A binder for this site has to cover exposed aromatic and aliphatic side chains while also accommodating the lysines, arginine and acidic residues around them. The target is a bacterial AMP-binding enzyme C-terminal domain-containing protein, and the binder is a nanobody. All structures and effects here come from computation, not experiment.

Target sequence: MDDEGYLYLTDRKAFMIISGGVNIYPKETEDALIMHPKVADVAVFGVPHPEMGEEVKAVVQPANMSDIGEDLEAKFKFAFCKEKISHVKCPRSVDFEEELPRHPTGKLYKRLLKDRYWK

Starting nanobody: QVQLQESGGGLVQAGGSLRLSCAASGSISSIYYRTWYRQAPGKQREWVATMFDDDKIEYASSVEGRFTLSRDNAKNTVYLQMNSLKPEDTAVYYCNLETLRDEYWGQGTQVTVSS

Numbering is sequential along each chain, without an antibody scheme. Changes are always in the binder, and each mutant is compared with the baseline, the best design so far.

What does p.Tyr32Leu do in CDR1, where the tyrosine lies against target Met52 and Arg92 and hydrogen-bonds to Glu55?

Result: Predicted affinity is lower, and the mutant cannot be placed reliably. Leucine lacks both the flat ring and the hydroxyl, and either loss may matter.

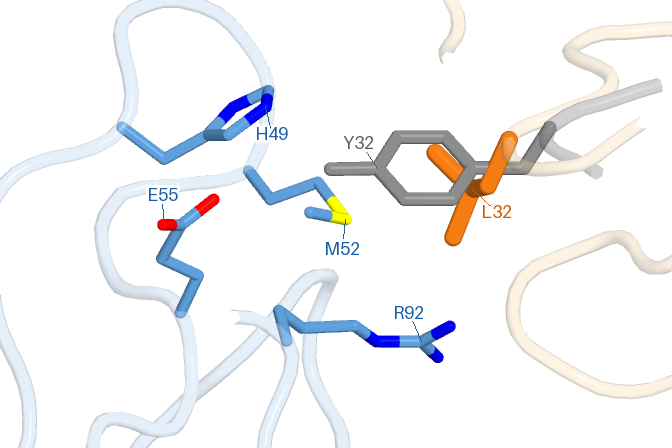
p.Tyr32Leu with target His49, Met52, Glu55 and Arg92; close-ups show old side chains in gray, new ones in orange and target residues in blue. The close-ups each come from a single predicted structure, whose polar contacts are dashed; the description keeps to bonds found in a majority of the models.

Does p.Ile31Asn matter, given that this CDR1 isoleucine makes no consistent contact with the target?

Result: Predicted affinity is much lower, with an uncertain binding mode. Contacts do not explain this, though a hydrophobic residue here may support the loop.

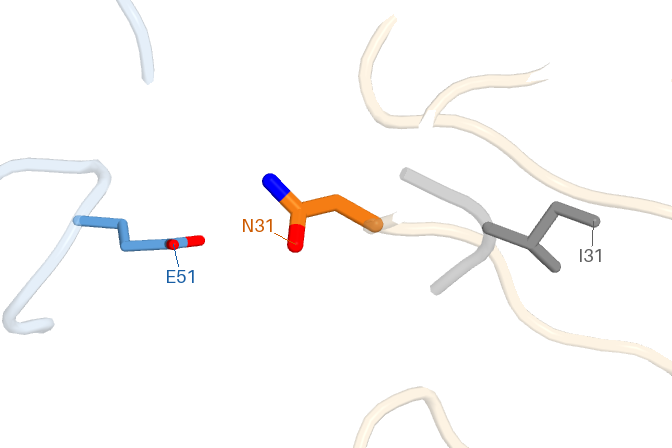
p.Ile31Asn, overlaid on the baseline pose, with target Glu51.

What follows from pairing p.Thr50Gly with p.Arg101Ser? In CDR2, Thr50 touches target Phe78; in CDR3, Arg101 hydrogen-bonds to the backbone of target Gly20.

Result: Predicted affinity is about the same, so the baseline stays. Neither new residue keeps a regular contact, and the nanobody sits differently, which obscures each change's effect.

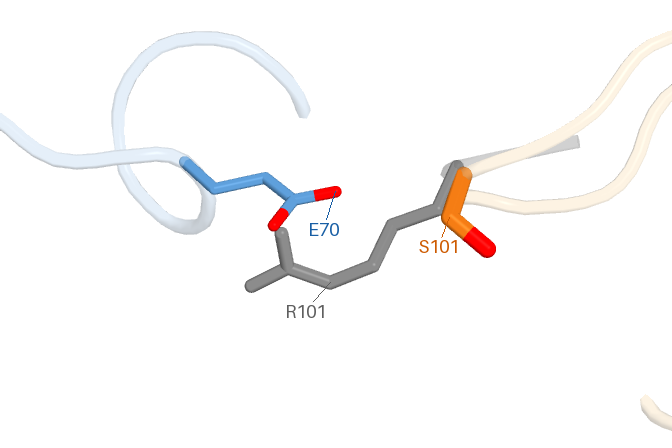
p.Arg101Ser with target Glu70, the old binder overlaid on the new pose.

How does p.Leu100Ile fare in CDR3? The leucine touches target Gly20 and Met52, and its backbone hydrogen-bonds to His87.

Result: Predicted affinity is essentially unchanged, and leucine stays. Isoleucine keeps the target Met52 contact and the backbone bond while trading Gly20 for Val22, so either hydrophobic shape seems to fit.

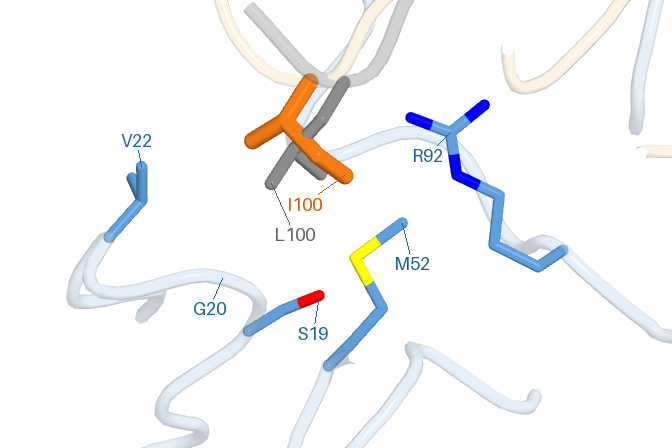
p.Leu100Ile with target Ser19, Gly20, Val22, Met52 and Arg92.

What about p.Tyr33Phe, which takes the hydroxyl off a CDR1 ring resting against target Phe78 and Arg92?

Result: The mutant has lower predicted affinity and no dependable placement. A polar tip may help here, although the tyrosine shows no hydrogen bond to the target.

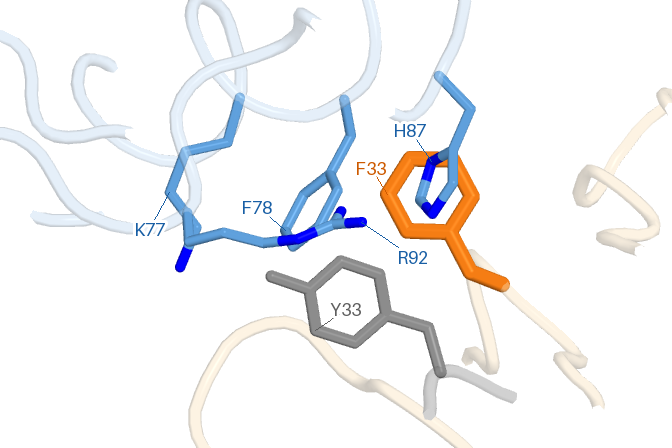
p.Tyr33Phe with target Lys77, Phe78, His87 and Arg92.

What happens with p.Tyr32Ala plus p.Tyr33Arg, replacing the rings that between them contact target Met52, Glu55, Phe78 and Arg92?

Result: Predicted affinity is lower, and the complex is uncertain. Lost aromatic surface is a plausible cause, but the two changes cannot be judged separately.

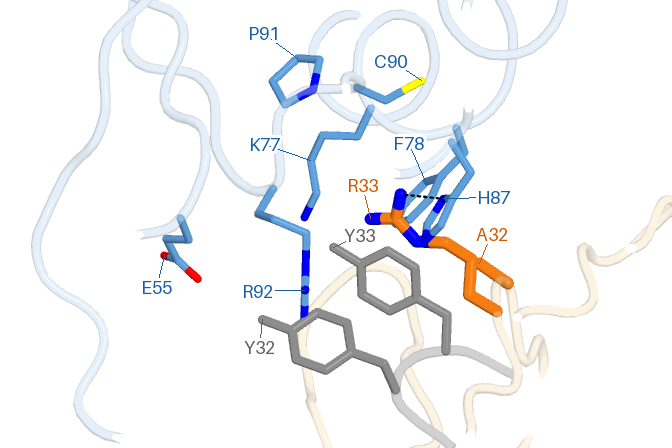
p.Tyr32Ala and p.Tyr33Arg with target Glu55, Lys77, Phe78, His87, Cys90, Pro91 and Arg92.

How do p.Glu58Asp and p.Arg101Val act together? Glu58 in CDR2 forms a salt bridge with target Lys77, and Arg101 bonds to the target's Gly20 backbone.

Result: Much lower affinity is predicted, with no trustworthy arrangement. The shorter aspartate may struggle to reach the lysine, but valine could also be responsible.

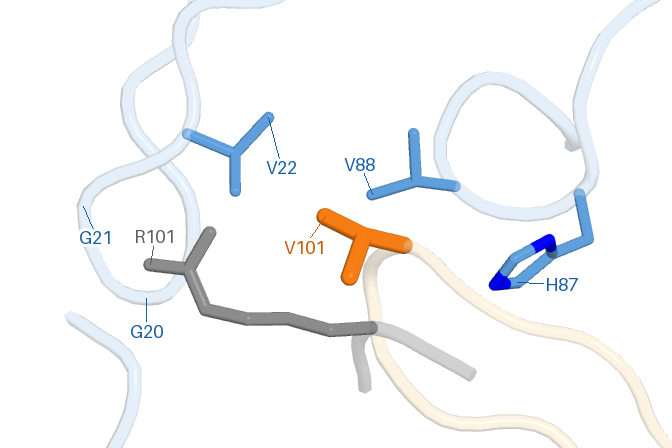
p.Arg101Val with target Gly20, Gly21, Val22, His87 and Val88.

What is the effect of p.Arg34Met, at a CDR1 position with no lasting target contact?

Result: Predicted affinity is far lower, and the placement is unresolved. The interface offers no explanation; the arginine may help organize the nanobody itself.

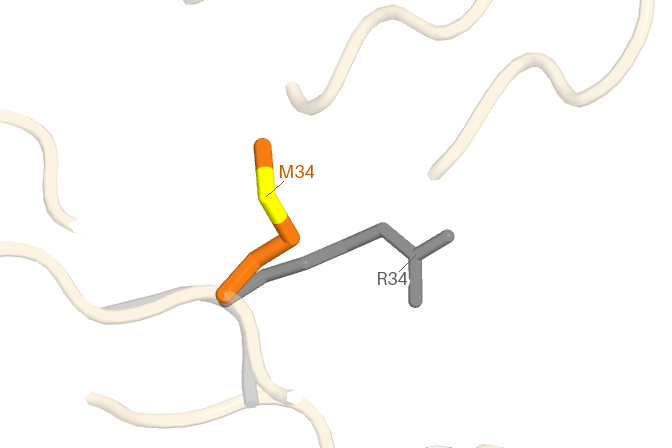
p.Arg34Met, with no target residue near enough to draw.

What does p.Glu58Tyr do by putting a ring in place of the acid paired with target Lys77?

Result: Predicted affinity is much lower, without a reliable model of the complex. Tyrosine cannot form the salt bridge. Together with the aspartate mutant, this suggests that charge and reach may both count.

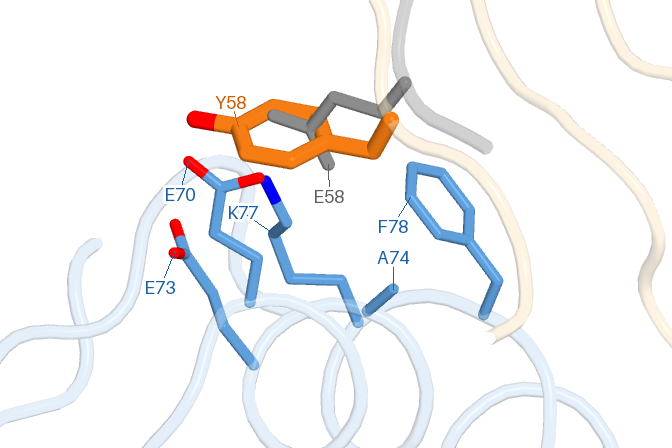
p.Glu58Tyr with target Glu70, Glu73, Ala74, Lys77 and Phe78.

And p.Tyr32Glu, which puts an acid where the tyrosine meets target Met52, Glu55 and Arg92?

Result: Lower affinity is predicted, and the binding mode is unclear. Glutamate might pair with the arginine, but it gives up the ring and could repel target Glu55.

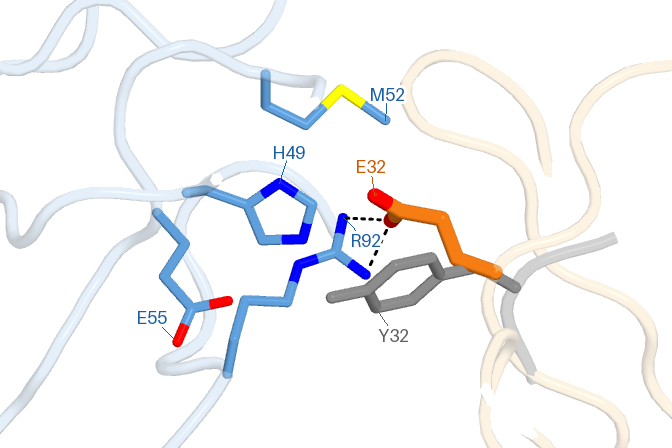
p.Tyr32Glu with target His49, Met52, Glu55 and Arg92.

What does p.Arg101Thr do, shortening the side chain that bonds to the backbone of target Gly20?

Result: Predicted affinity is higher, and this mutant becomes the baseline. Threonine loses that bond and only grazes target His87, so contacts do not account for the gain. A compact, uncharged residue may suit the loop, though serine and valine, each with a second change, brought no benefit.

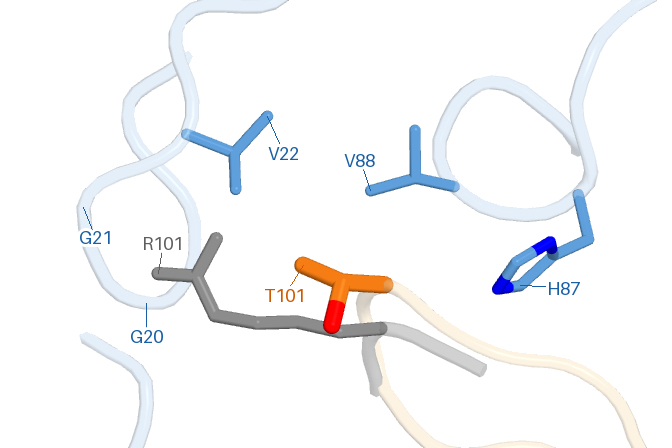
p.Arg101Thr with target Gly20, Gly21, Val22, His87 and Val88.

How do p.Tyr32Leu and p.Tyr33Val fare on this baseline? Tyr32 now touches target Met52 and Arg92 and hydrogen-bonds to the latter, while Tyr33 brushes target Pro91 and Arg92.

Result: Predicted affinity is far lower, with no convincing placement. Smaller aliphatic side chains probably replace the rings poorly, though their individual shares are unknown.

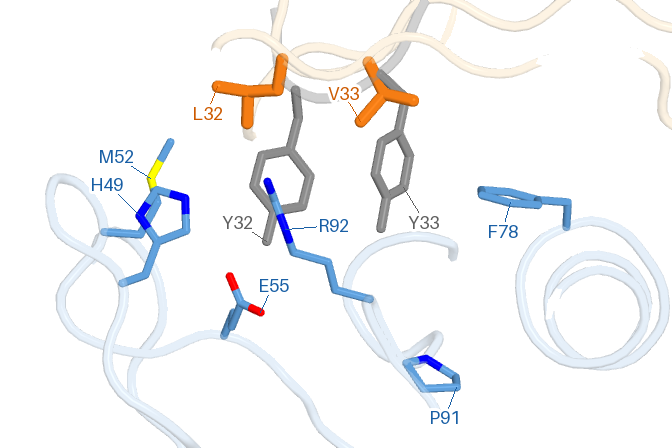
p.Tyr32Leu and p.Tyr33Val, overlaid on the baseline pose, with target His49, Met52, Glu55, Phe78, Pro91 and Arg92.

What does p.Ile31Asn do alongside Thr101, with the isoleucine still lacking a stable target contact?

Result: Once more, predicted affinity is much lower and the complex poorly defined. The repeat supports an indirect role in shaping CDR1.

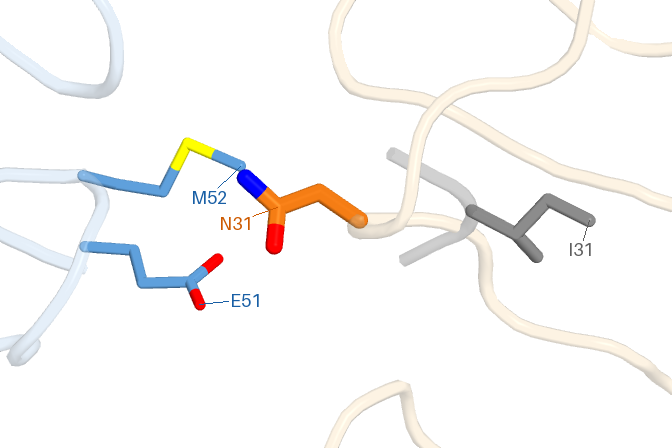
p.Ile31Asn, overlaid on the baseline pose, with target Glu51 and Met52.

What comes of p.Tyr33Phe with p.Thr99Ser? Tyr33 lightly touches target Pro91 and Arg92, and the backbone of Thr99 in CDR3 hydrogen-bonds to target His87.

Result: The pair gives much lower predicted affinity and a doubtful placement. Serine could in principle keep a backbone bond, and Phe33 was unfavorable alone, but either change may contribute.

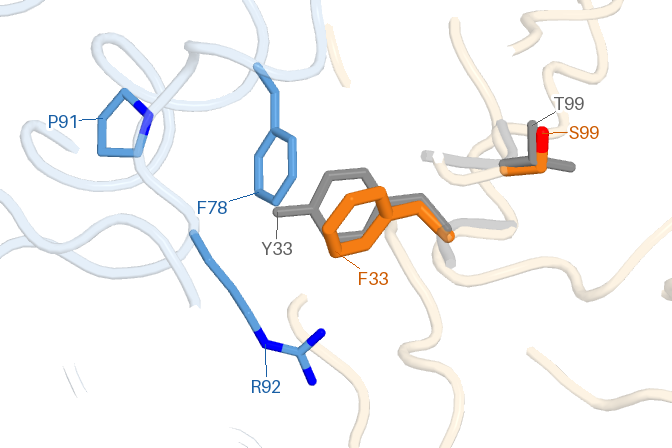
p.Tyr33Phe and p.Thr99Ser, overlaid on the baseline pose, with target Phe78, Pro91 and Arg92.

What about p.Tyr32Phe, removing just the hydroxyl from the residue that touches target Met52 and hydrogen-bonds to Arg92?

Result: Predicted affinity is lower. Phenylalanine still meets target Met52 but loses Arg92 altogether, suggesting that the ring alone is not enough.

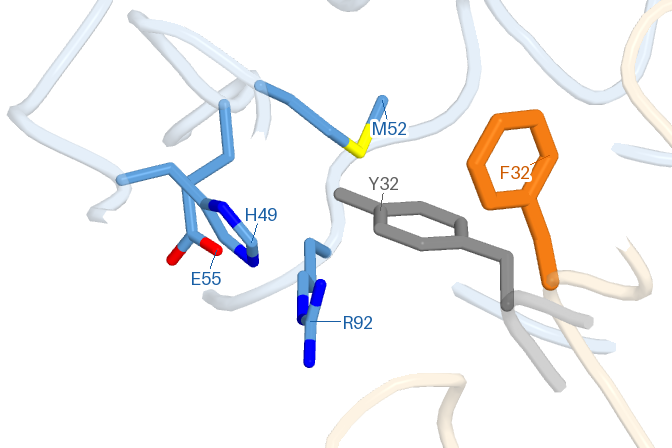
p.Tyr32Phe with target His49, Met52, Glu55 and Arg92.

How does p.Phe52Tyr fare, adding a hydroxyl to the CDR2 ring that contacts target Phe78 and Arg92?

Result: Higher predicted affinity makes this the new baseline. Tyrosine keeps both contacts and hydrogen-bonds to target Lys77. That bond may outweigh losses elsewhere: binder Asp54 gives up its salt bridge to target Arg92, and binder Leu100 leaves target Val22.

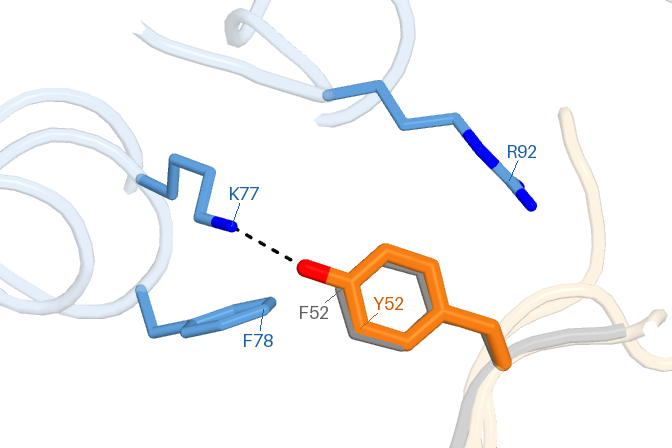
p.Phe52Tyr with target Lys77, Phe78 and Arg92.

What do p.Tyr33Arg and p.Tyr52Trp do together? Both tyrosines now touch target Phe78, and Tyr52 also contacts target Arg92 and bonds to Lys77.

Result: Predicted affinity is much higher, and both changes enter the baseline. Arg33 lies against target Phe78 and hydrogen-bonds to the Lys77 backbone, despite the like charge of nearby Lys82. Trp52 loses the tyrosine's bond but keeps target Phe78 and Arg92.

Elsewhere, binder Asp54 regains its salt bridge, Tyr32 exchanges target Arg92 for His87, and binder Tyr37 rests against target Lys82 instead of hydrogen-bonding to it. The broader ring and the new backbone bond may complement each other, but the credit belongs to the pair.

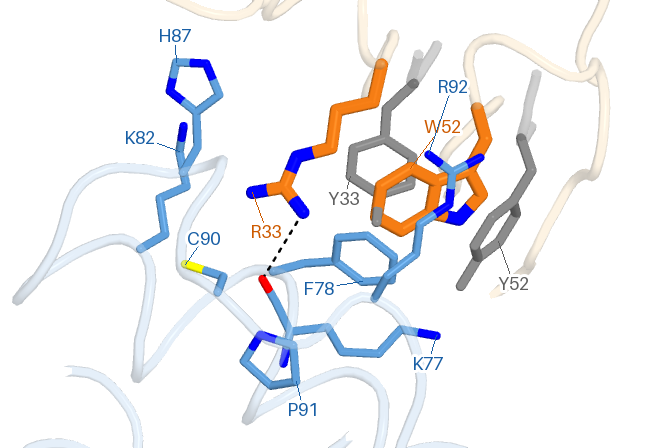
p.Tyr33Arg and p.Tyr52Trp with target Lys77, Phe78, Lys82, His87, Cys90, Pro91 and Arg92.

What does p.Trp52Phe do with Arg33 in place, shrinking the ring that spans target Phe78 and Arg92?

Result: Predicted affinity is far lower, and the mutant has no secure placement. Tryptophan matters in this background, probably through its larger surface, although phenylalanine reached both target residues when position 33 was tyrosine.

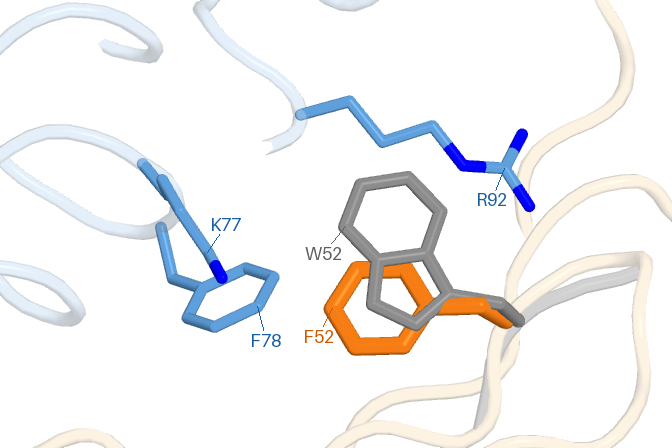
p.Trp52Phe, overlaid on the baseline pose, with target Lys77, Phe78 and Arg92.

The best design overall carries p.Tyr33Arg, p.Phe52Trp and p.Arg101Thr. Its interface is modelled with confidence, and its predicted affinity is much higher than the starting nanobody's.

Final nanobody: QVQLQESGGGLVQAGGSLRLSCAASGSISSIYRRTWYRQAPGKQREWVATMWDDDKIEYASSVEGRFTLSRDNAKNTVYLQMNSLKPEDTAVYYCNLETLTDEYWGQGTQVTVSS

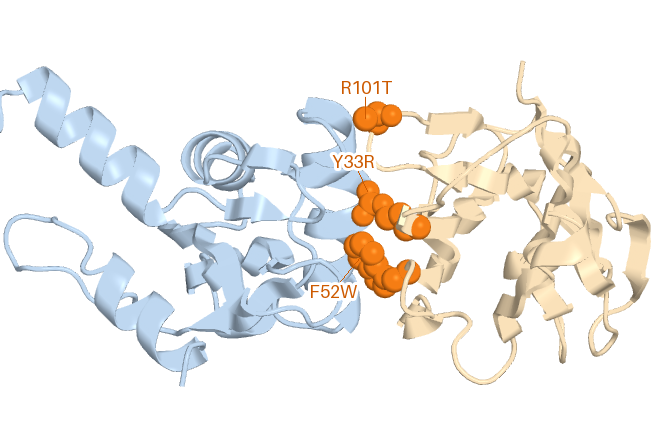
The final complex, with the target pale blue, the binder pale orange and side chains that differ from the start as orange spheres.

For this target, the predictions favor surrounding its helical Phe78 with binder Trp52, Arg33, Trp47 and Thr50, with a large ring at 52 reaching target Arg92 as well. They favor acids facing the target's basic residues: binder Glu58 at Lys77, Asp53 and Asp54 at Arg92, and Glu98 and Glu103 at Lys82. Of these, only Glu58 is probed by changes. Backbone hydrogen bonds from binder Thr99 to target His87 and from binder Ser61 to target Asp71 also persist.

Within the binder, the predictions prefer tyrosine at 32, leucine or isoleucine at 100, and threonine at 101. They argue against replacing Glu58, putting phenylalanine at 33, or shrinking Trp52 to phenylalanine beside Arg33. They also favor keeping Ile31 and Arg34, which appear to matter despite making no consistent contact with the target.